# Minibinder replacements at the ALG13 interface

The target was UDP-N-acetylglucosamine transferase subunit ALG13.

Target sequence: MTGKIIFATVGTTKFDLLIQKLTEKTVLEALKEKGYSTLILQIGGGDITPDLENANQIGINLTYFKYKNSIKKDILKADLVISHAGAGTCLEVLEAEKPLIVVINENLMNNHQKELADQLSSDGYLLSCTCDTLYETVKKMNLSRLKKMPRVNPNIFPIYLNNLMGFQ

Starting binder: MIEELEKAIEILKKMKKALFKIFRSSKSGNTPKSRRLRKAFKNEEFFISFFQFTAAIEKRIEKLEELLEEEKKK

Predicted structure:
Amino acid sequence: MTGKIIFATVGTTKFDLLIQKLTEKTVLEALKEKGYSTLILQIGGGDITPDLENANQIGINLTYFKYKNSIKKDILKADLVISHAGAGTCLEVLEAEKPLIVVINENLMNNHQKELADQLSSDGYLLSCTCDTLYETVKKMNLSRLKKMPRVNPNIFPIYLNNLMGFQ
Amino acid sequence: MIEELEKAIEILKKMKKALFKIFRSSKSGNTPKSRRLRKAFKNEEFFISFFQFTAAIEKRIEKLEELLEEEKKK
Repeated sequence: MTGKIIFATVGTTKFDLLIQKLTEKTVLEALKEKGYSTLILQIGGGDITPDLENANQIGINLTYFKYKNSIKKDILKADLVISHAGAGTCLEVLEAEKPLIVVINENLMNNHQKELADQLSSDGYLLSCTCDTLYETVKKMNLSRLKKMPRVNPNIFPIYLNNLMGFQ
Repeated sequence: MIEELEKAIEILKKMKKALFKIFRSSKSGNTPKSRRLRKAFKNEEFFISFFQFTAAIEKRIEKLEELLEEEKKK
């Protein structure tokens, strides 16, 4: 009631480094300074249980879960989403018109996530960073400058792909 | 059923990988096809449709992986 809500998610994947960063004093203090007092954290398939001590000391109410049938309500309640770079999650957040910070997992082979995130960030729809730059990204962010992604005919690319493959 | 789900997941992952190769080639390729792709990807609506398409494939993979884990528990 007195502050803004962050929903942070790694989907169903394992991204323990991001979970660690979101429980560290530095990132939590930056979020608190920006007016956030609630952090809901989806930890996915990771191995660690978030340590709540730093959040409690800073005055951020941190709760967490591994999986839900749907994260739609968590996205809709959030004032900011911090997410791994999964295309499905990014699309869901942008369609809900929520501010989005994407954290790229540099440990992944074939980092397709980085390519997509870089383009979305260059177009002004989200902020993109790594775990090492998350603190600076939060500290310097201006969420009001983010563009709303327009609604688009979803068949534009698939139809092009059909034509490329020789289908009529 | 486990083997069939694993195969379907593998196929979808290969499809996603191929789609990102198309995207990557639009940025740096020098063939007539890659130049055509580069022109298409400069269109914002075309790129967003590509994003929607790859997101749908990722969601399908996640759903199938969920089903696979349920089958493994039996």

All structures and binding effects here are model predictions, and experiments might show otherwise.

## Helix 3 and its neighbours

Round 1 introduced I48W/T54F in binder helix 3. Ile48 lay against target Met149, Pro150 and Val152, while Thr54 grazed target Leu116. The change left predicted affinity about the same and was dropped. Trp48 additionally reached target Leu94, Leu120 and Tyr125, and Phe54 met Ala87 and Leu116. Binder Phe47 and Phe51 lost some packing, which may have offset those gains.

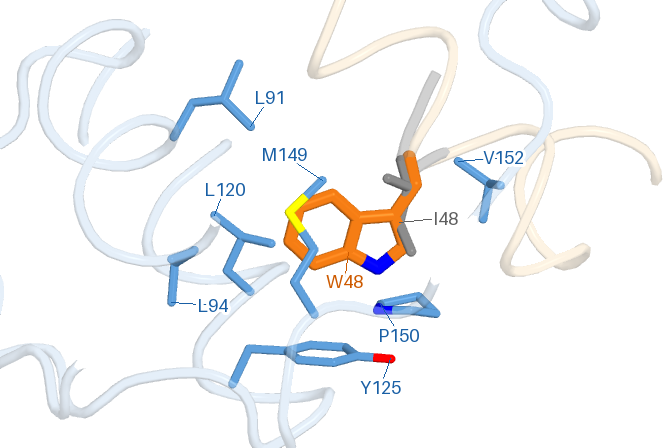
I48W is shown near target Leu94, Tyr125 and Met149, with the old side chain gray, the new one orange and target residues blue. Only one of the repeated predictions is pictured each time, with dashes for its possible hydrogen bonds; only those that persist from model to model count as bonds in the text.

Round 2 tested F20Y/F53A/E66V. Phe20 touched target His112 and Leu116, Phe53 touched Phe157 and Pro158, and Glu66 had no steady partner. In the model, the set appeared to help binding, and it became the best design so far. Tyr20 kept its partners, Ala53 retained only Phe157, and Val66 reached target Tyr67. Binder Lys59 also gained a salt bridge to target Glu92. The added contacts may have helped, but no replacement could be credited alone.

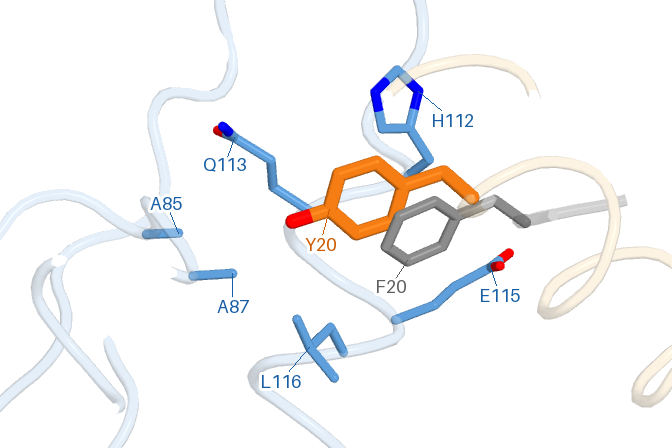
F20Y is shown with target His112, Glu115 and Leu116.

Round 3 made L19E/I48Y/F51L. Leu19 touched target Phe157, Ile48 lay along Met149, Pro150 and Val152, and Phe51 occupied a pocket of Ala87, Cys90, Leu91, Leu94, Leu116, Leu120 and Met149. The complex was predicted to form less readily, so the round 2 design stood. Glu19 still met Phe157, and Tyr48 added hydrogen bonds to target Asp123 and Tyr125. Leu51 lost Cys90, Leu94 and Met149, suggesting that it underfilled the pocket.

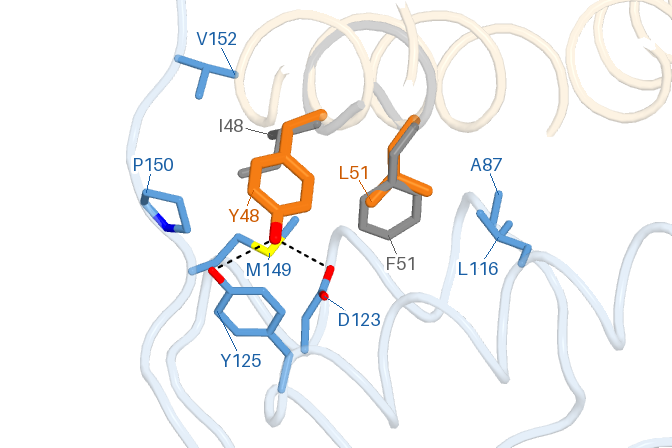
F51L and I48Y are shown with target Ala87, Leu116, Asp123 and Tyr125.

Round 4 brought K33Y/S49F/E69L. Lys33 touched target Leu164, Glu69 touched Tyr67, and Ser49 hydrogen-bonded to the backbone of Pro154, Ile156 and Phe157. The set was predicted to hurt binding severely and was discarded. Tyr33 and Leu69 only brushed their partners. Phe49 packed against target Val152, Ile156 and Phe157 but had no hydroxyl to satisfy their backbone, a likely cost.

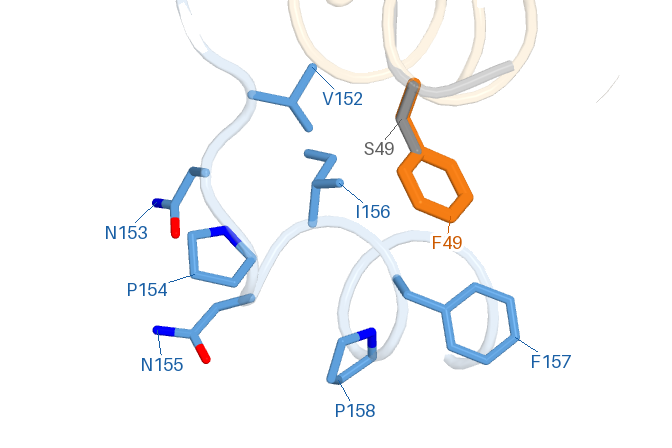
S49F is shown with target Val152, Pro154, Ile156 and Phe157.

## The flanks of the interface

Round 5 applied K33E/T54V, where Lys33 rested on target Leu164 and Thr54 on Ala87. The change had little effect on computed affinity and was not kept. Val54 preserved its contact, while Glu33 hardly reached Leu164. Apparently neither the positive charge at 33 nor the hydroxyl at 54 was essential.

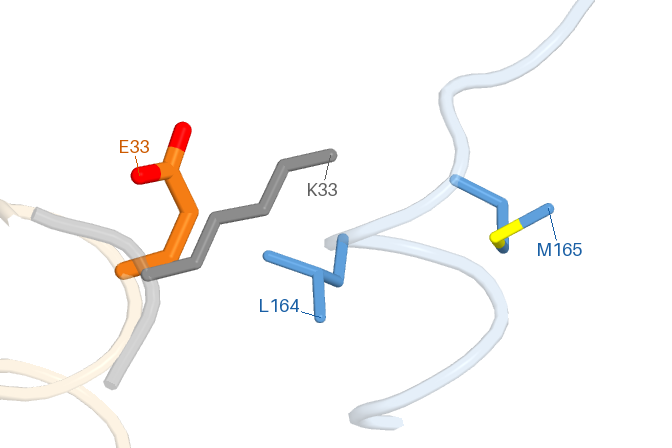
K33E is shown beside target Leu164 and Met165.

Round 6 tested R24I/E45F/F46Y. Arg24 formed a salt bridge with target Glu115, Glu45 touched Val152, and Phe46 contacted Ile156, Phe157 and Tyr160. The set looked neutral for modelled binding and was left behind. Ile24 packed against target His112 and Glu115, Phe45 stayed on Val152, and Tyr46 lost Phe157. Binder Leu37 and Phe41 now reached that ring, perhaps compensating.

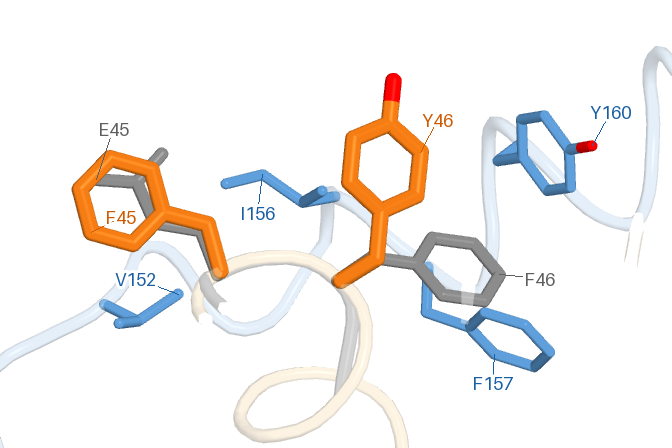
F46Y and E45F are shown with target Val152, Ile156, Phe157 and Tyr160.

Round 7 made F50H/Q52L/K59I. Phe50 touched target Phe157. Gln52 touched Leu91 and Pro154 and hydrogen-bonded to the Val152 backbone, while Lys59 met Gly88 and paired with Glu92. The complex was expected to form about as readily, and the best design so far was unchanged. All three new residues preserved the packing, so the lost hydrogen bond and salt bridge seemed dispensable.

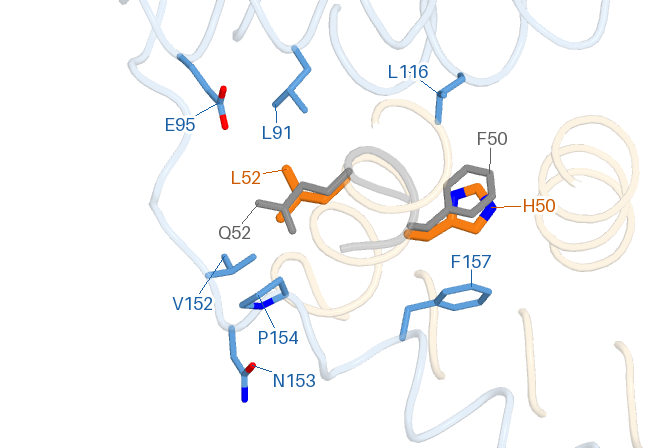
Q52L and F50H are shown with target Leu91, Val152, Pro154 and Phe157.

## The length of helix 3 and the helices beside it

Round 8 introduced L19V/K27Q/F47K. Leu19 touched target Phe157, Lys27 grazed Gln119, and Phe47 covered Leu116, Gln119 and Leu120. The replacements were predicted to damage binding badly and were discarded. Val19 kept its contact, and Gln27 had no steady partner. Lys47 retained Gln119 and formed a salt bridge with target Asp123 but left both leucines. The ion pair probably could not make up for the lost hydrophobic cover.

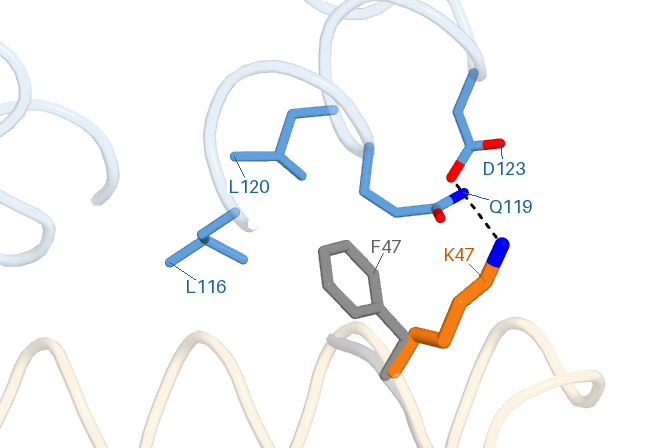
F47K is shown with target Leu116, Gln119, Leu120 and Asp123.

Round 9 applied S49I/F50L/T54V. Ser49 bonded to the target backbone around Ile156, Phe50 touched Phe157, and Thr54 touched Ala87. The change lowered predicted affinity and was dropped. Ile49 contacted only target Val152, Leu50 just brushed Leu116, and Val54 shifted onto Leu116. Since T54V had been tolerated in round 5, the lost serine hydrogen bonds and Phe157 packing were likelier causes.

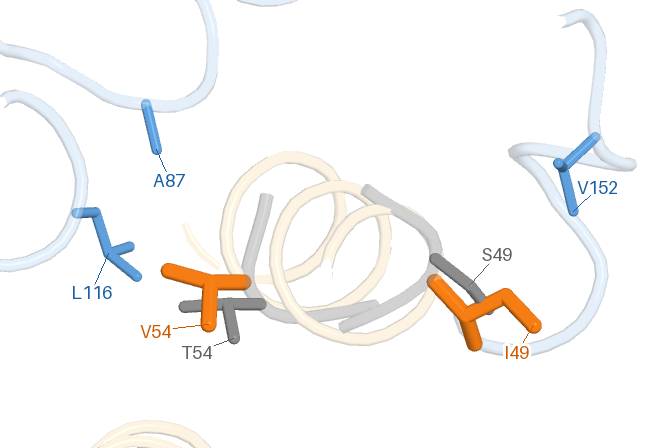
S49I and T54V are shown with target Ala87, Leu116 and Val152, with the old binder laid onto the new pose.

Round 10 tested A53T/E58K/E62Q. Ala53 touched target Phe157 and Glu62 touched Thr12, while Glu58 lay against Gly86 and Ala87 and hydrogen-bonded to the backbone of Ala87 and Gly88. The set appeared to hurt modelled binding and was not kept. Thr53 held its contact, but Lys58 and Gln62 only grazed Gly88 and Thr12. A carboxylate can accept hydrogen bonds from backbone amides and lysine cannot, which may explain the decline.

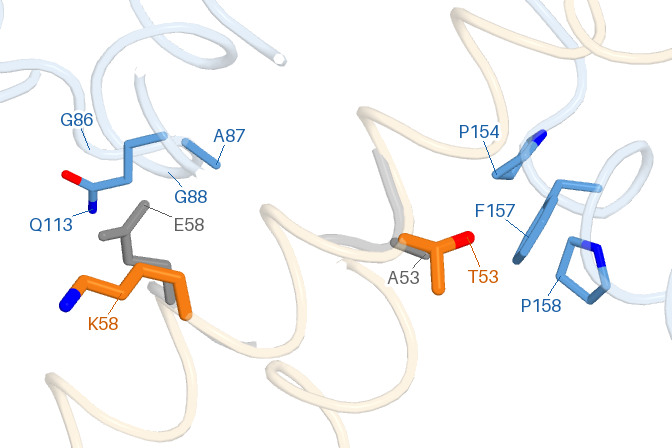
E58K and A53T are shown with target Gly86, Ala87, Gly88 and Phe157.

Round 11 made A40L/E70D. Ala40, in helix 2, touched target Tyr160, and Glu70 lightly met Asn69. The complex was predicted to form about as readily, so neither replacement was adopted. Leu40 found no partner beyond Tyr160, and Asp70 had no steady contact. Extra bulk at this edge seemed to add little.

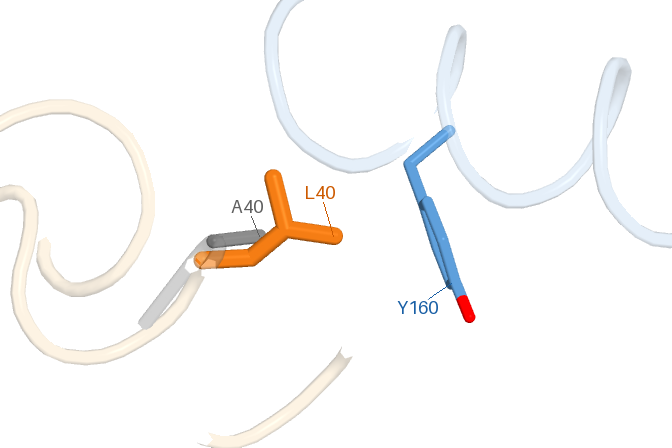
A40L is shown against target Tyr160.

Round 12 brought F47N/F50V. Phe47 covered target Leu116, Gln119 and Leu120, and Phe50 touched Phe157. The pair was predicted to hurt binding greatly and was discarded. Val50 still reached Phe157, but Asn47 kept only Gln119. As with lysine, a polar side chain left the two leucines, plausibly the main cost.

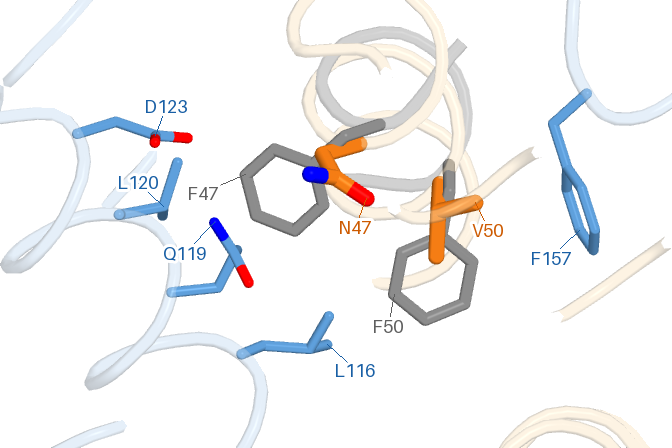
F47N and F50V are shown with target Leu116, Gln119, Leu120 and Phe157.

Round 13 applied L37A/F47I. Leu37 rested on target Leu164, and Phe47 on Leu116, Gln119 and Leu120. The change reduced computed affinity, though less than the earlier sets involving position 47, and was dropped. Ala37 only skimmed target Tyr160, and Ile47 retained just Gln119. Hydrophobicity alone therefore seemed insufficient without the ring's reach, although L37A may have contributed.

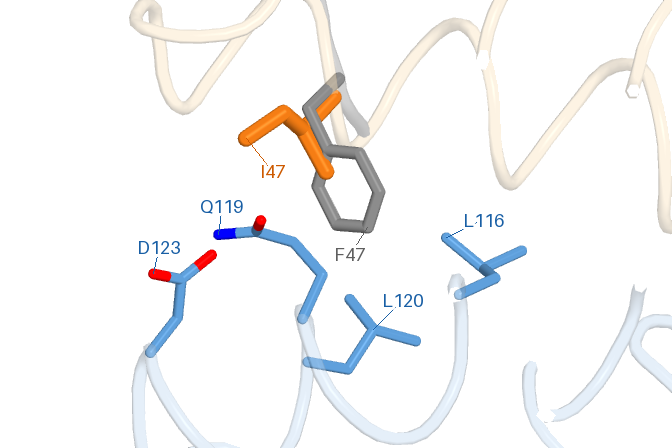
F47I is shown with target Leu116, Gln119 and Leu120.

## The surfaces around target Ala87 and Glu115

Round 14 tested K17L/K33M/A55R. Lys17 had no steady partner at this stage, Lys33 touched target Leu164, and Ala55 sat against Ala87 and Leu91. In the model, the set looked very harmful to binding, and it was not kept. Leu17 reached target His112, and Met33 stayed on Leu164. Arg55 contacted Gly88 and Leu91 and formed a salt bridge with Glu95, but left Ala87. Binder Phe51 also lost target Leu94, so the arginine may have crowded a close fit.

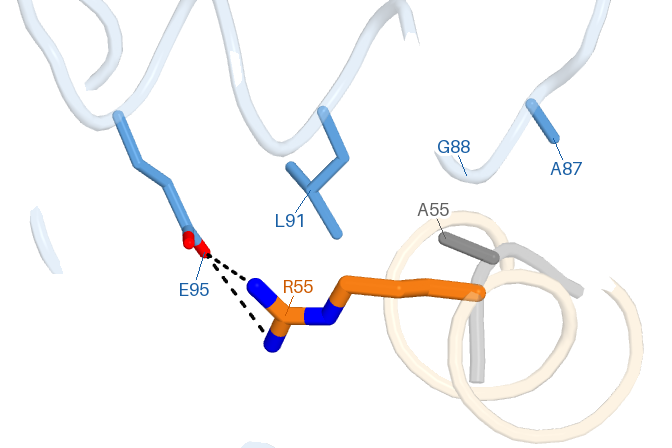
A55R is shown with target Ala87, Gly88, Leu91 and Glu95.

Round 15 made F46A/F51Q/E58I. Phe46 contacted target Ile156, Phe157 and Tyr160, Phe51 filled the hydrophobic pocket, and Glu58 bonded to the Ala87 and Gly88 backbone. The complex was expected to form far less readily, and the set was discarded. Ala46 kept only Tyr160, Gln51 scarcely reached the pocket's leucines, and Ile58 touched Ala87 without hydrogen bonding. Any of these losses could have mattered.

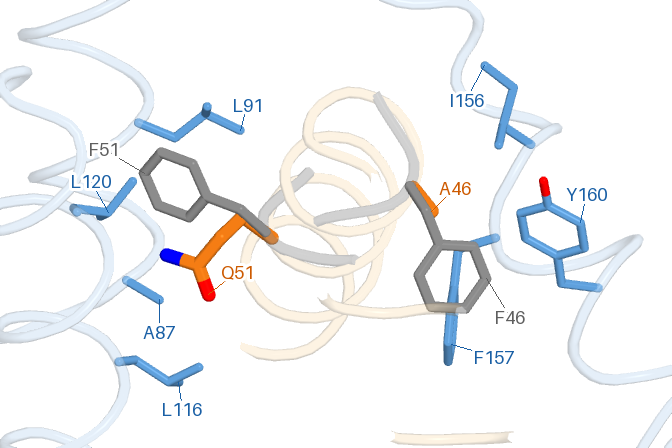
F51Q and F46A are shown with target Leu91, Leu116, Leu120, Phe157 and Tyr160.

Round 16 introduced S49A/F51Q/E62A. Ser49 bonded to the target backbone around Ile156, Phe51 occupied its pocket, and Glu62 touched Thr12. The replacements were predicted to hurt binding severely and were dropped. Ala49 kept its packing without the hydrogen bonds, Gln51 held only target Leu116, and Ala62 grazed Thr12. Glutamine again seemed a poor match for the nonpolar pocket, though its effect was never isolated.

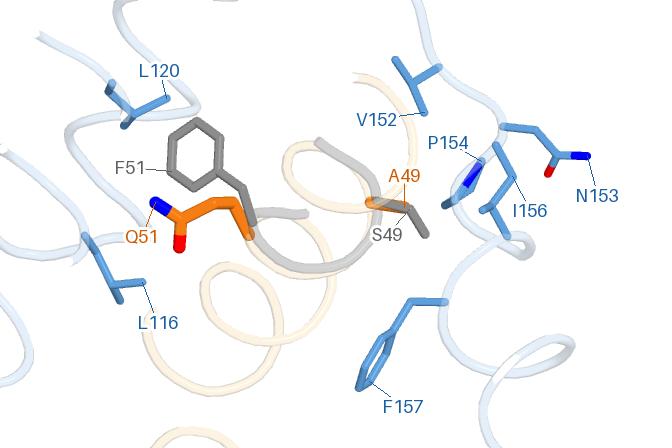
S49A and F51Q are shown with target Leu116, Leu120, Ile156 and Phe157.

Round 17 applied K27I/E58D. Lys27 brushed target Gln119, while Glu58 touched Gly86 and Ala87 and bonded to the Ala87 and Gly88 backbone. The change raised predicted affinity, giving a new best design so far. Ile27 packed against target Glu115, and Asp58 kept the hydrogen bonds while resting on Gly88. Either the added packing or the shorter, less flexible acidic side chain could have helped.

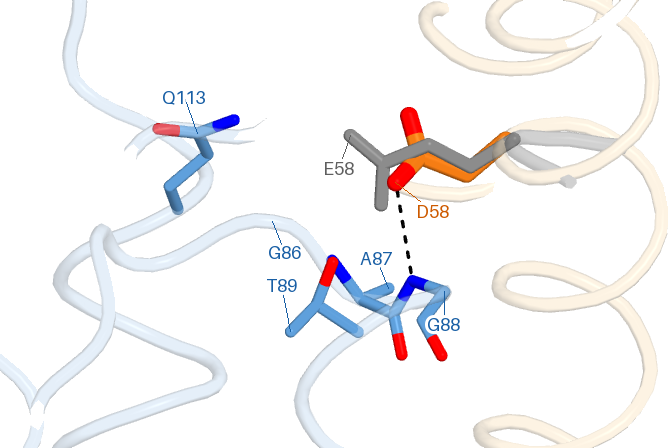
E58D is shown with target Gly86, Ala87 and Gly88.

Round 18 tested R24S/R36K. Arg24 lay against target His112 and Glu115, forming a salt bridge with the latter, and Arg36 skimmed Tyr160 and Leu164. The pair appeared neutral for modelled binding and was not adopted. Ser24 hydrogen-bonded to Glu115, and Lys36 only grazed Tyr160. As in round 6, the salt bridge seemed replaceable.

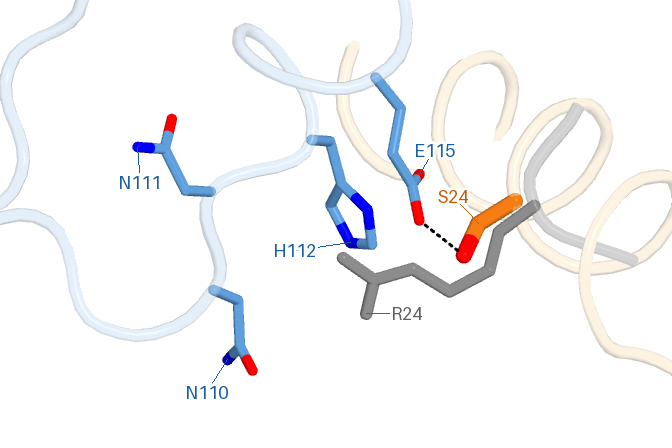
R24S is shown with target His112 and Glu115.

## The interface as a whole

The overall best design came from round 17 and carried F20Y/K27I/F53A/E58D/E66V. It was predicted to bind better than the starting design, with a confidently modelled interface.

Final binder: MIEELEKAIEILKKMKKALYKIFRSSISGNTPKSRRLRKAFKNEEFFISFFQATAAIDKRIEKLEVLLEEEKKK

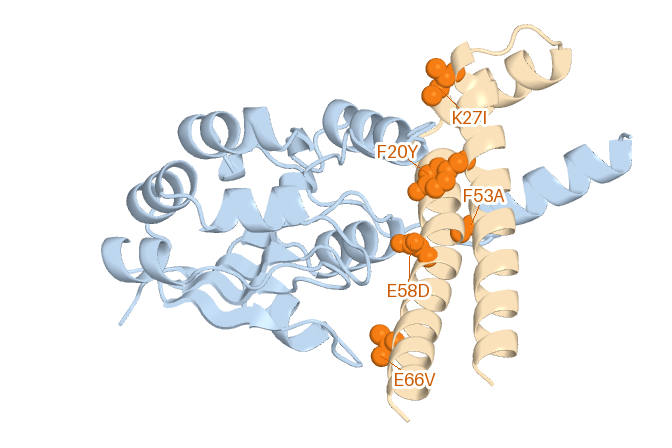
The final complex is shown with the target pale blue, the binder pale orange and side chains that differ from the start as orange spheres.

Because replacements came in groups, the preferences at single positions remained inferences. The predictions favored an interface carried by binder helix 3, with Phe47 covering target Leu116 and Leu120 and Phe51 filling the pocket between Leu91 and Leu116. They also favored two polar anchors to the target backbone: Ser49 at Pro154, Ile156 and Phe157, and an acidic residue at 58, aspartate in the best design, at Ala87 and Gly88. A small residue appeared to suit position 55 and an aromatic one position 46, while positions 24, 33, 40, 48, 52, 54 and 59 tolerated the alternatives in the neutral rounds.

The models disfavored smaller or polar side chains at 47 and 51, removing the hydroxyl at 49 or the carboxylate at 58, and arginine at 55. New salt bridges did not rescue predicted binding when the central packing was disturbed.